Substitutions in an antibody Fv against an anti-sigma factor antagonist

The target was an anti-sigma factor antagonist from Actinomycetota, possibly a single domain of it: MFEIRAEPAGDGVVVVRPAGEVDLTVSRAFEQALLDLAGAHAAPRIIVDLEQLYFLDSSGVHALIRGYHAANQAGGSLVVRNATGVVARVLQITGVAEALGLTAVAETEEHRKGA

The starting Fv, with heavy (H:) and light (L:) chain residues numbered sequentially and target residues left unprefixed, was: VH: EVKLEESGGGLVQPGGSMKLSCAASGFIFRLAEIDWVRQSPEKGLEWVAEIIQVPPSSAIHYAESVKGRFTVSRDDSKSSVYLQMNSLRAEDTGIYYCSGSNLSYWGQGTLVTVSA VL: QVVLTQSPGIMSASPGEKVTITCSASSSDYFIYWFQQKPGTSPKLWIYSNRNLASGVPARFRGSGSGTSYSLTISRMEAEDAATYYCQQYDYDSWTFGGGTKLEIK

This is the structural model for those sequences.
């Protein structure tokens, strides 16, 4: 089961809360939601709150990275917050955690390595 | 400052092979998204392929017209992306650009001519 | 496969004239991007996400449209606007360009 909610938080910030599991069957919808938000305003500041997400595979990471590029293209930003468990490990192992703004509190070692 | 520079173009016979390079600098390469786009008088701009970094690997997508003939790869130690082109046809003739960050940045292009 | 159809293929405009270039998409769920290209140079991102002007693009340019019908408008043609304009669409795992519109100054 996958759901996604997006709410304005003032000052051009939008908080996006995916919930459940992101796999190949829903990654297109997840990516499209991020692209829609990046295209809706100039200089969008997108915070993806991962607290309610308990599964993320490579297709979900793909969606996050595509959204990151779309937000930056628009002069804004995309960061992730509140990843836990398997989702945090996937982001750490893939090396995207720090680049997408996940703080050192959730990370114990270097995770900015390229491929 | 983002910079993209293509190289490796030239003259090749139909059925031949050629490898193009795209040297990238000035952005986070471990999150890089790079596209190959070609241009000809007959077709204008035509997207060819993309590689998007999804560490520890990459996601790669191809235009239908090049699937099975073209292969994209990357070398992180050189901050470079490559386009291996096999079984070349006359319709593959054109200027090949690499472009990055959802087509926001473009190199100057390298000419590929496929002619008998 | 998404198909983008641009119209017209070529047009001329006098200085000060309003210009409209259209792009029709075969599917309605996508953002349209516009690129400007002058001879001997690389394409430049001009308009992103249907209507947003890229950095450095003059305010006389406007992107508009939704669904399957999109346009690029120049409120008052200037000589420097003569170029070929391409619409482009992202569809998840592929990118598609329109055939281009060559805009000439009279």
């Amino acid at each position: 089961m996958f759901e996604i909610r997006a709410e304005p938080a003032g000052d051009g910030v939008v908080v996006v809360r995916p919930a459940g599991e992101v796999d190949l069957t829903v990654s297109r919808a997840f990516e499209q939601a991020l692209l829609d938000l990046a295209g809706a305003h100039a200089a969008p500041r997108i915070i993806v709150d991962l607290e309610q997400l308990y599964f993320l595979d490579s297709s979900g990471v793909h969606a996050l990275i595509r959204g990151y590029h779309a937000a930056n293209q628009a002069g804004g930003s995309l960061v992730v917050r509140n990843a836990t468990g398997v989702v945090a490990r996937v982001l750490q192992i893939t090396g995207v955690a720090e680049a997408l703004g996940l703080t050192a509190v959730a990370e114990t070692e270097e995770h900015r390595k390229g491929a | 400052e983002v910079k993209l520079e293509e190289s490796g173009g030239g003259l090749v016979q139909p059925g031949g092979s050629m490898k193009l390079s795209c040297a990238a600098s000035g952005f986070i390469f471990r999150l890089a998204e790079i596209d190959w786009v070609r241009q000809s008088p007959e077709k204008g701009l035509e997207w060819v392929a993309e590689i998007i970094q999804v560490p520890p690997s990459s996601a790669i997508h191809y235009a239908e017209s090049v699937k099975g003939r073209f292969t994209v790869s990357r070398d992180d130690s050189k901050s470079s992306v490559y386009l291996q082109m096999n079984s070349l046809r006359a319709e593959d003739t054109g200027i090949y650009y690499c472009s990055g960050s959802n087509l926001s940045y473009w190199g100057q292009g390298t000419l590929v001519t496929v002619s008998a | 496969q998404v198909v983008l159809t641009q119209s017209p293929g070529i047009m001329s405009a006098s200085p000060g004239e309003k210009v409209t270039i259209t792009c029709s998409a075969s599917s309605s769920d996508y953002f349209i991007y516009w690129f400007q290209q002058k001879p001997g140079t690389s394409p430049k991102l001009w308009i992103y996400s249907n209507r947003n002007l890229a950095s450095g693009v003059p305010a006389r340019f406007r992107g508009s449209g939704s669904g399957t019908s999109y346009s690029l408008t120049i409120s008052r043609m200037e000589a420097e606007d003569a170029a070929t304009y391409y619409c482009q669409q992202y569809d998840y795992d592929s990118w598609t360009f329109g055939g281009g519109t060559k805009l000439e100054i009279k």

All structures and binding changes came from computational prediction, and none was measured in the lab.

The first variant carried L:Y90K and L:Y92S in CDR-L3 and was predicted to bind much more weakly than the starting design, which remained the reference. L:Y90 had hydrogen-bonded to E31 and R66 and packed against L35, while L:Y92 had hydrogen-bonded to S27 and rested on R28 and E31. The variant could not be placed reliably on the target. Losing both rings probably removed much of the loop's contact surface, and lysine may have been unwelcome beside R66.

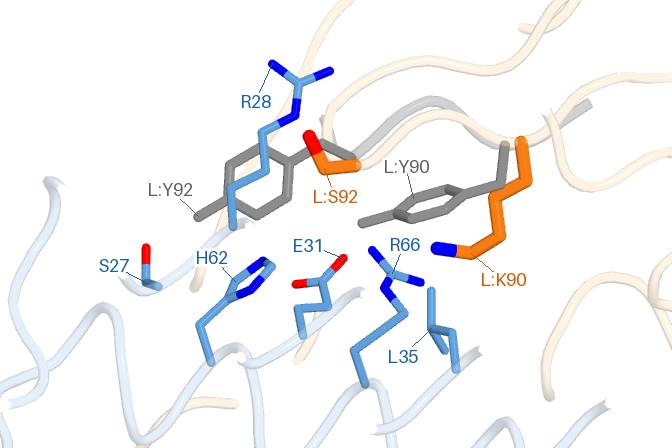
L:Y90K and L:Y92S are overlaid on the earlier pose near R28, E31 and R66, with old side chains gray, new ones orange and target residues blue. In every panel, a dashed line is a polar contact in that particular model; the discussion ignores those that don't recur across predictions.

Combining H:I28V and H:R30W in CDR-H1 with H:S101A in CDR-H3 gave much weaker predicted binding. H:I28 and H:R30 had only grazed Y68 and G95, respectively, whereas H:S101 had hydrogen-bonded to H69. Alanine cannot make that side-chain bond and tryptophan is bulky, but with no dependable model of the complex, the cause stayed open.

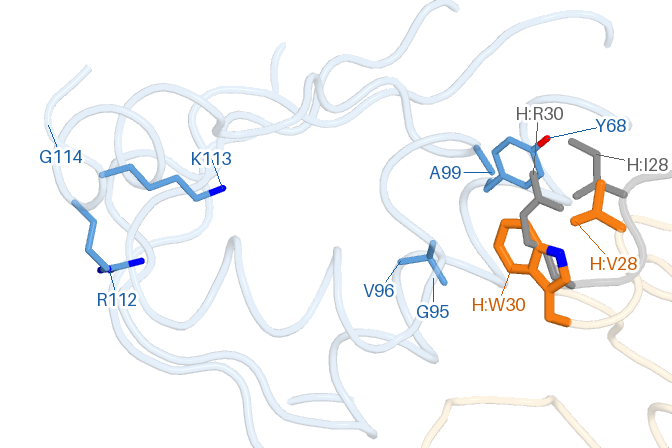
H:R30W and H:I28V are shown with Y68, G95, V96 and A99.

With H:E33L, H:I52L and H:S101T, the Fv was predicted to bind more tightly and became the reference. H:L33 kept its packing on H69 but gave up the salt bridge to R66, while L:D93 formed one with that arginine despite lying near the like-charged E31. In CDR-H2, H:L52 reached H62 as well as I65. H:T101 only brushed H69 and Q73, without serine's hydrogen bond. Nonpolar packing along this helix may have outweighed the lost polar contacts, though no substitution could be credited alone.

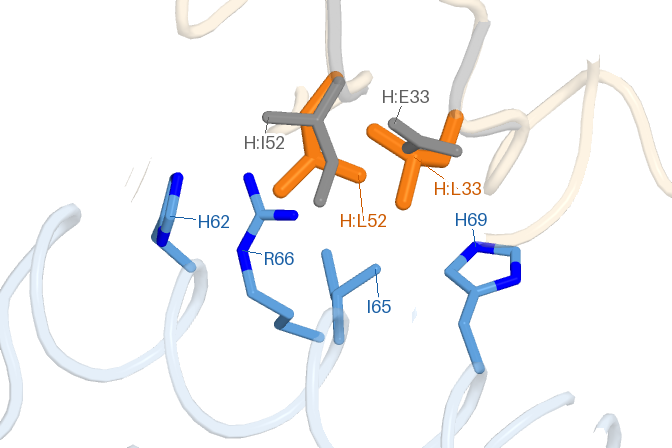
H:I52L and H:E33L are shown beside H62, I65, R66 and H69.

A variant with H:R30Y, H:L52N, L:R51L and L:D93S was predicted to bind far more weakly. In the reference, H:R30 hydrogen-bonded to the G95 backbone, H:L52 lay against H62 and I65, L:R51 grazed A40, and L:D93 paired with R66. No trustworthy pose emerged. A polar asparagine against I65 and the loss of a salt bridge were both plausible costs.

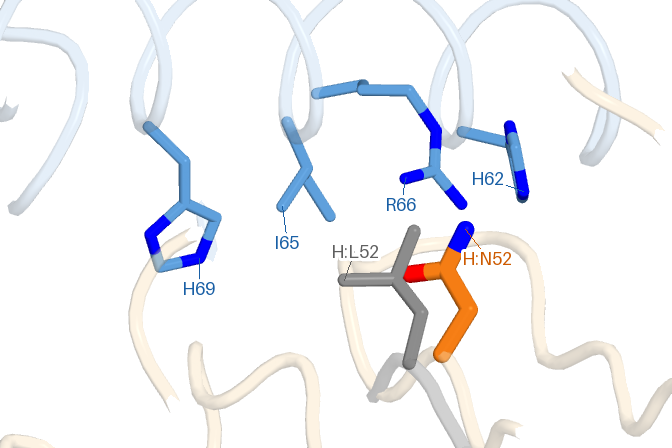
H:L52N is overlaid on the earlier pose beside H62, I65, R66 and H69.

The CDR-H2 pair H:V54I and H:P55G was predicted to bind more tightly and was carried forward. Valine had packed on S58, V61 and H62, but isoleucine kept only H62. Proline had packed on T94 and V96, which glycine scarcely reached. The contacts therefore did not explain the gain, although glycine's flexible backbone may have let the loop settle more comfortably.

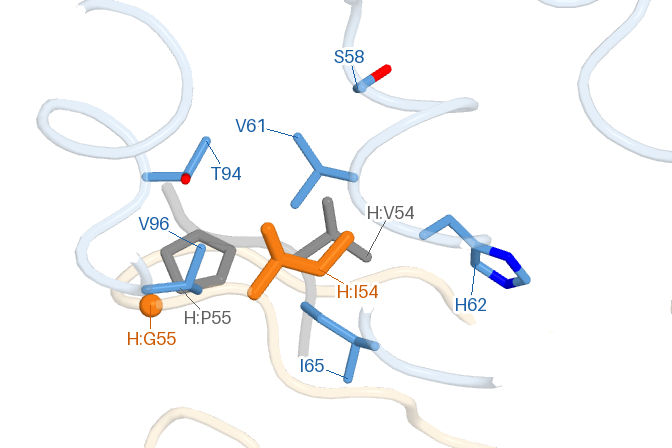
H:V54I and H:P55G are shown with V61, H62, T94 and V96.

The substitutions H:L31H, H:G55D, H:T101V and L:Y48I made predicted binding much weaker. H:L31 had occupied a hydrophobic patch formed by I65, Y68, V96 and A99, and H:G55 had sat near T94 and V96. H:T101 had packed on H69, and the framework residue L:Y48 on A74. The variant's placement was uncertain, but polar histidine and charged aspartate seemed poor matches for the nonpolar surface around V96.

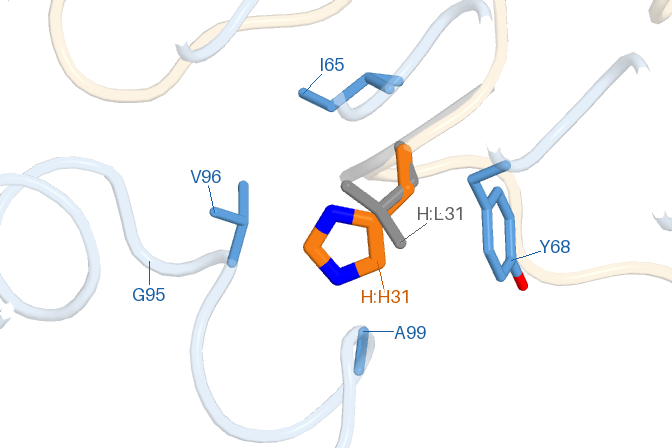
H:L31H is overlaid on the earlier pose among I65, Y68, V96 and A99.

When H:T101I, H:S104P, L:Y48H and L:Y92V were combined, the Fv was predicted to bind far more weakly. The replaced residues had met H69, Q73, A74 and the R28/E31 pair, respectively. With no reliable pose, their effects could not be separated. Proline removed the hydroxyl of H:S104, which had hydrogen-bonded to Q73, and may have distorted CDR-H3, while valine offered less surface than tyrosine.

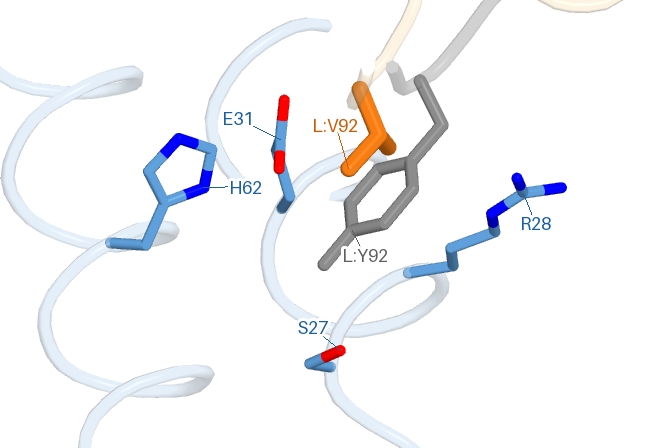
L:Y92V is shown near S27, R28, E31 and H62.

The variant bearing H:L33Y, H:L52I, H:G55S and L:Y92V was also predicted to bind much more weakly and lacked a credible pose. The two leucines had covered H69, H62 and I65, where a larger tyrosine could have caused crowding. Isoleucine at H:52 had been tolerated in the starting design, so it was a less obvious culprit. Serine added a side chain near T94 and V96, and valine again removed the ring lying on R28 and E31.

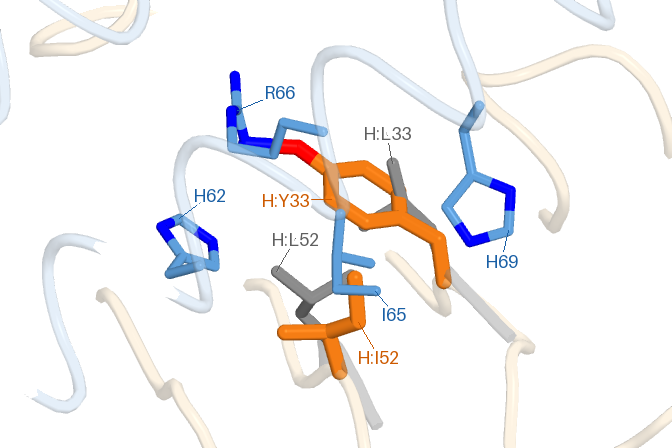
H:L52I and H:L33Y are shown with H62, I65, R66 and H69.

On its own, L:F31Y in CDR-L1 was predicted to bind about as tightly as the reference and was not kept. Tyrosine preserved the packing on L35 and D36 and added hydrogen bonds to the side chain and backbone of D36. Such bonds replace ones made with water, which may be why they brought no clear benefit.

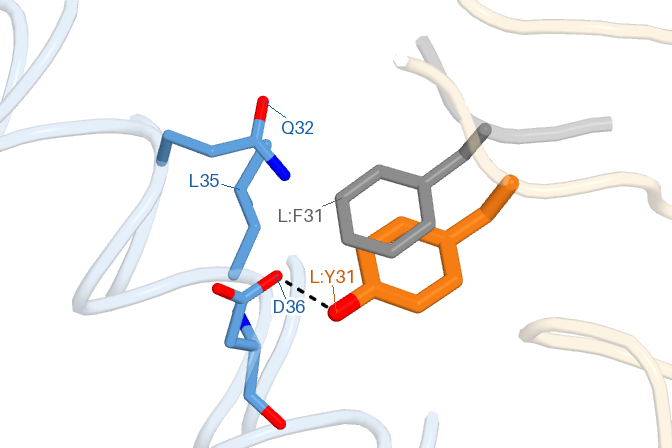
L:F31Y is shown beside Q32, L35 and D36.

The single substitution H:L31I was predicted to bind more tightly and gave the new reference. Like leucine, isoleucine packed on I65, Y68, V96 and A99, with its backbone hydrogen-bonded to H69. Since the partners were unchanged, the gain presumably came from shape: isoleucine branches closer to the backbone and may have fitted the patch more snugly.

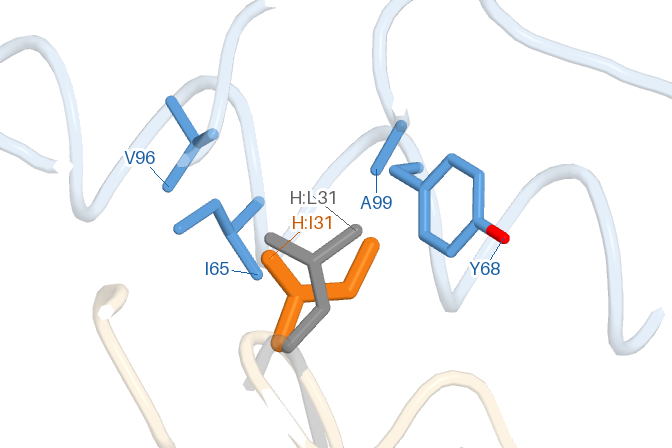
H:L31I is shown among I65, Y68, V96 and A99.

L:F31L left predicted binding essentially unchanged, so phenylalanine stayed. The ring had packed on D36, whereas leucine only skimmed L35 and D36. Elsewhere, H:T101 gained packing on Q73. Together with the tyrosine result, this suggested that the exact contacts made at L:31 mattered little.

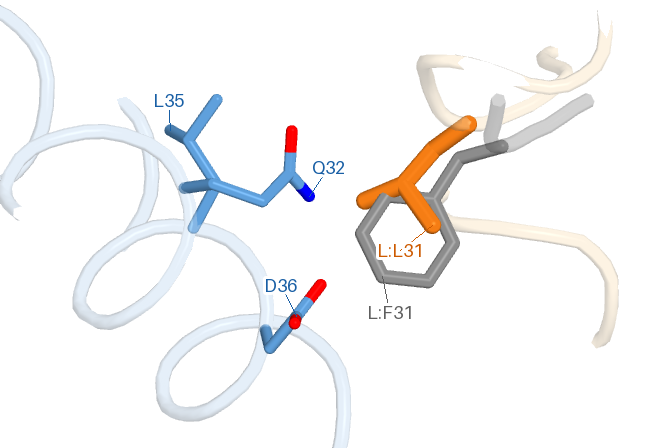
L:F31L is shown beside Q32, L35 and D36.

Together, H:L33I, H:A59M and L:Y90F were predicted to bind much more weakly. H:I33 added R66 to its packing on H69, and H:M59 packed on H62, which alanine had hardly reached. L:F90 still lay against L35 and R66 but had no hydroxyl to bond with E31. Meanwhile, H:N102 lost its packing on H69 and Q73. These losses may have outweighed the added packing and the new hydrogen bonds from CDR-H3 to R66 and Q73.

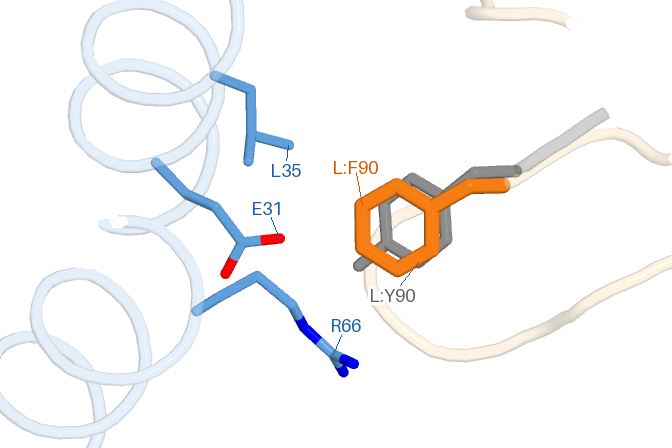
L:Y90F is shown with E31, L35 and R66.

Introducing H:A32Q, H:N102K, L:Y33I and L:Y92W led to far weaker predicted binding. H:A32 had sat just beside H69, H:N102 had packed on H69 and Q73, L:Y33 on Q73, and L:Y92 on R28 and E31. The complex could not be modelled with confidence. Lysine would have brought positive charge near R66, and the larger glutamine and tryptophan may not have fitted.

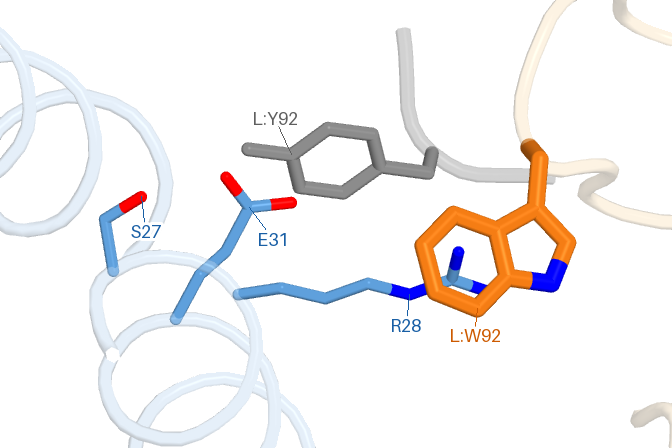
L:Y92W is overlaid on the earlier pose near S27, R28 and E31.

With H:G55N and L:Y90A, the Fv was predicted to bind much more weakly. Asparagine only grazed T94, although the neighboring H:I54 gained packing on T94 and V96. Alanine made no lasting contact where tyrosine had engaged E31, L35 and R66, and H:N102 again lost its packing on H69 and Q73. The missing tyrosine was the likelier cause, though it was not isolated.

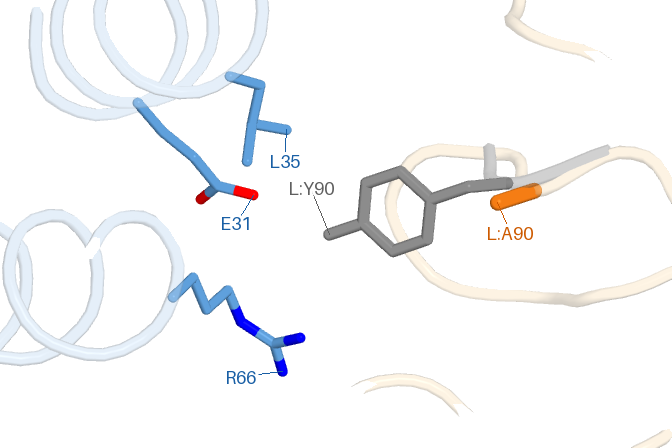
L:Y90A is shown with E31, L35 and R66.

A variant combining H:R30K, H:N102Y, L:I32M and L:W95Y was predicted to bind more tightly and became the reference. H:K30 kept the hydrogen bond to the G95 backbone, while neither L:M32 nor L:Y95 touched the target steadily. H:Y102 retained asparagine's contacts with H69 and Q73, extended its packing to R66 and A70, and hydrogen-bonded to R66. A ring lying along the helix made this the most plausible source of the gain, though it was not tested alone. CDR-L3 also shifted: L:Y90 lost its bond to E31, and L:Y92 traded R28 for Q32.

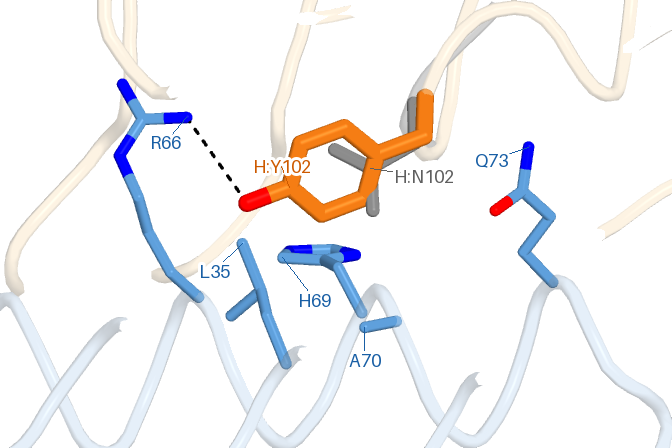
H:N102Y is shown beside R66, H69, A70 and Q73.

The set H:I54Y, H:Y102G, L:Y48L and L:Y90L was predicted to bind more weakly. H:Y54 added S58 and V61 to its packing on H62 and I65, and L:L48 packed on Q73 and A74 but lost the hydrogen bond to the A74 backbone. H:G102 kept only the backbone bond to Q73, and L:L90 lost contact with L35 and R66. Removing both tyrosines that held R66 probably cost more than the new packing returned.

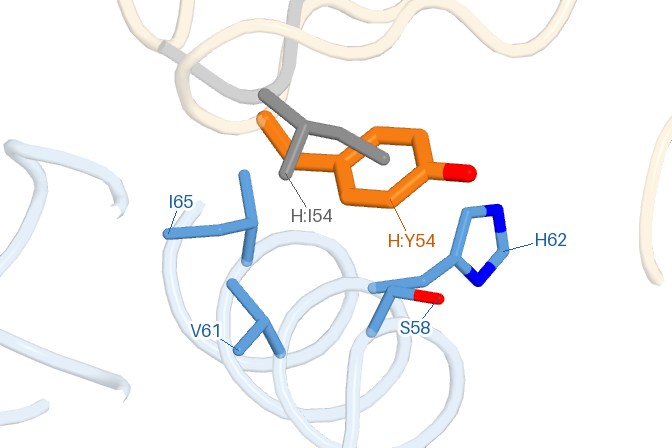
H:I54Y is shown with S58, V61, H62 and I65.

The best design was thus the reference carrying H:R30K, H:L31I, H:E33L, H:I52L, H:V54I, H:P55G, H:S101T, H:N102Y, L:I32M and L:W95Y. It was predicted to bind much more tightly than the starting Fv, with a confidently modelled interface.

Its sequence was: VH: EVKLEESGGGLVQPGGSMKLSCAASGFIFKIALIDWVRQSPEKGLEWVAEILQIGPSSAIHYAESVKGRFTVSRDDSKSSVYLQMNSLRAEDTGIYYCSGTYLSYWGQGTLVTVSA VL: QVVLTQSPGIMSASPGEKVTITCSASSSDYFMYWFQQKPGTSPKLWIYSNRNLASGVPARFRGSGSGTSYSLTISRMEAEDAATYYCQQYDYDSYTFGGGTKLEIK

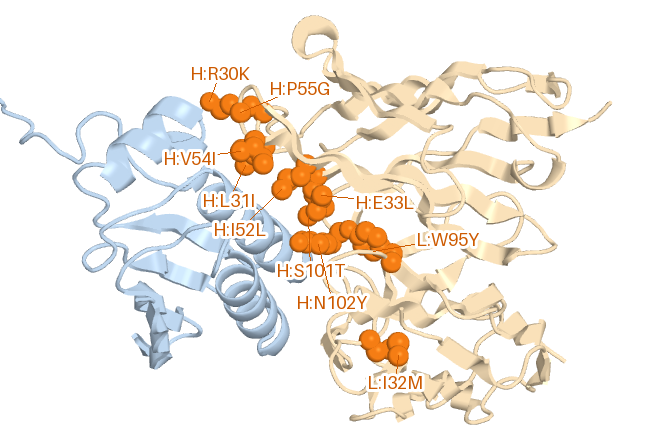
The whole final complex is shown with the target pale blue, the binder pale orange and the side chains that differ from the start as orange spheres.

Overall, the predictions favored a binder that covered the target helix running from H62 to A74 with closely fitting side chains. Aliphatic residues suited much of this surface: isoleucine at H:31 in the patch of I65, Y68, V96 and A99, leucine at H:33 on H69, and leucine at H:52 with isoleucine at H:54 on H62 and I65. R66 was held by a salt bridge from H:E50 and by tyrosines at H:102 and L:90, which offered both a ring and a hydroxyl. Further tyrosines at L:33, L:48 and L:92 covered Q73, A74 and the helix bearing Q32, L35 and D36. The predictions also favored glycine at H:55, a small hydroxyl-bearing residue at H:101, and lysine or arginine at H:30 to reach the G95 backbone, while L:31 tolerated phenylalanine, tyrosine or leucine.

The changes to avoid, judging by the predictions, were replacing the tyrosines at L:48, L:90 or L:92, putting polar side chains at H:31, H:52 or H:55, and placing lysine near R66. These warnings all came from combined substitutions, so they were less certain than the preference for isoleucine at H:31, which was tested alone.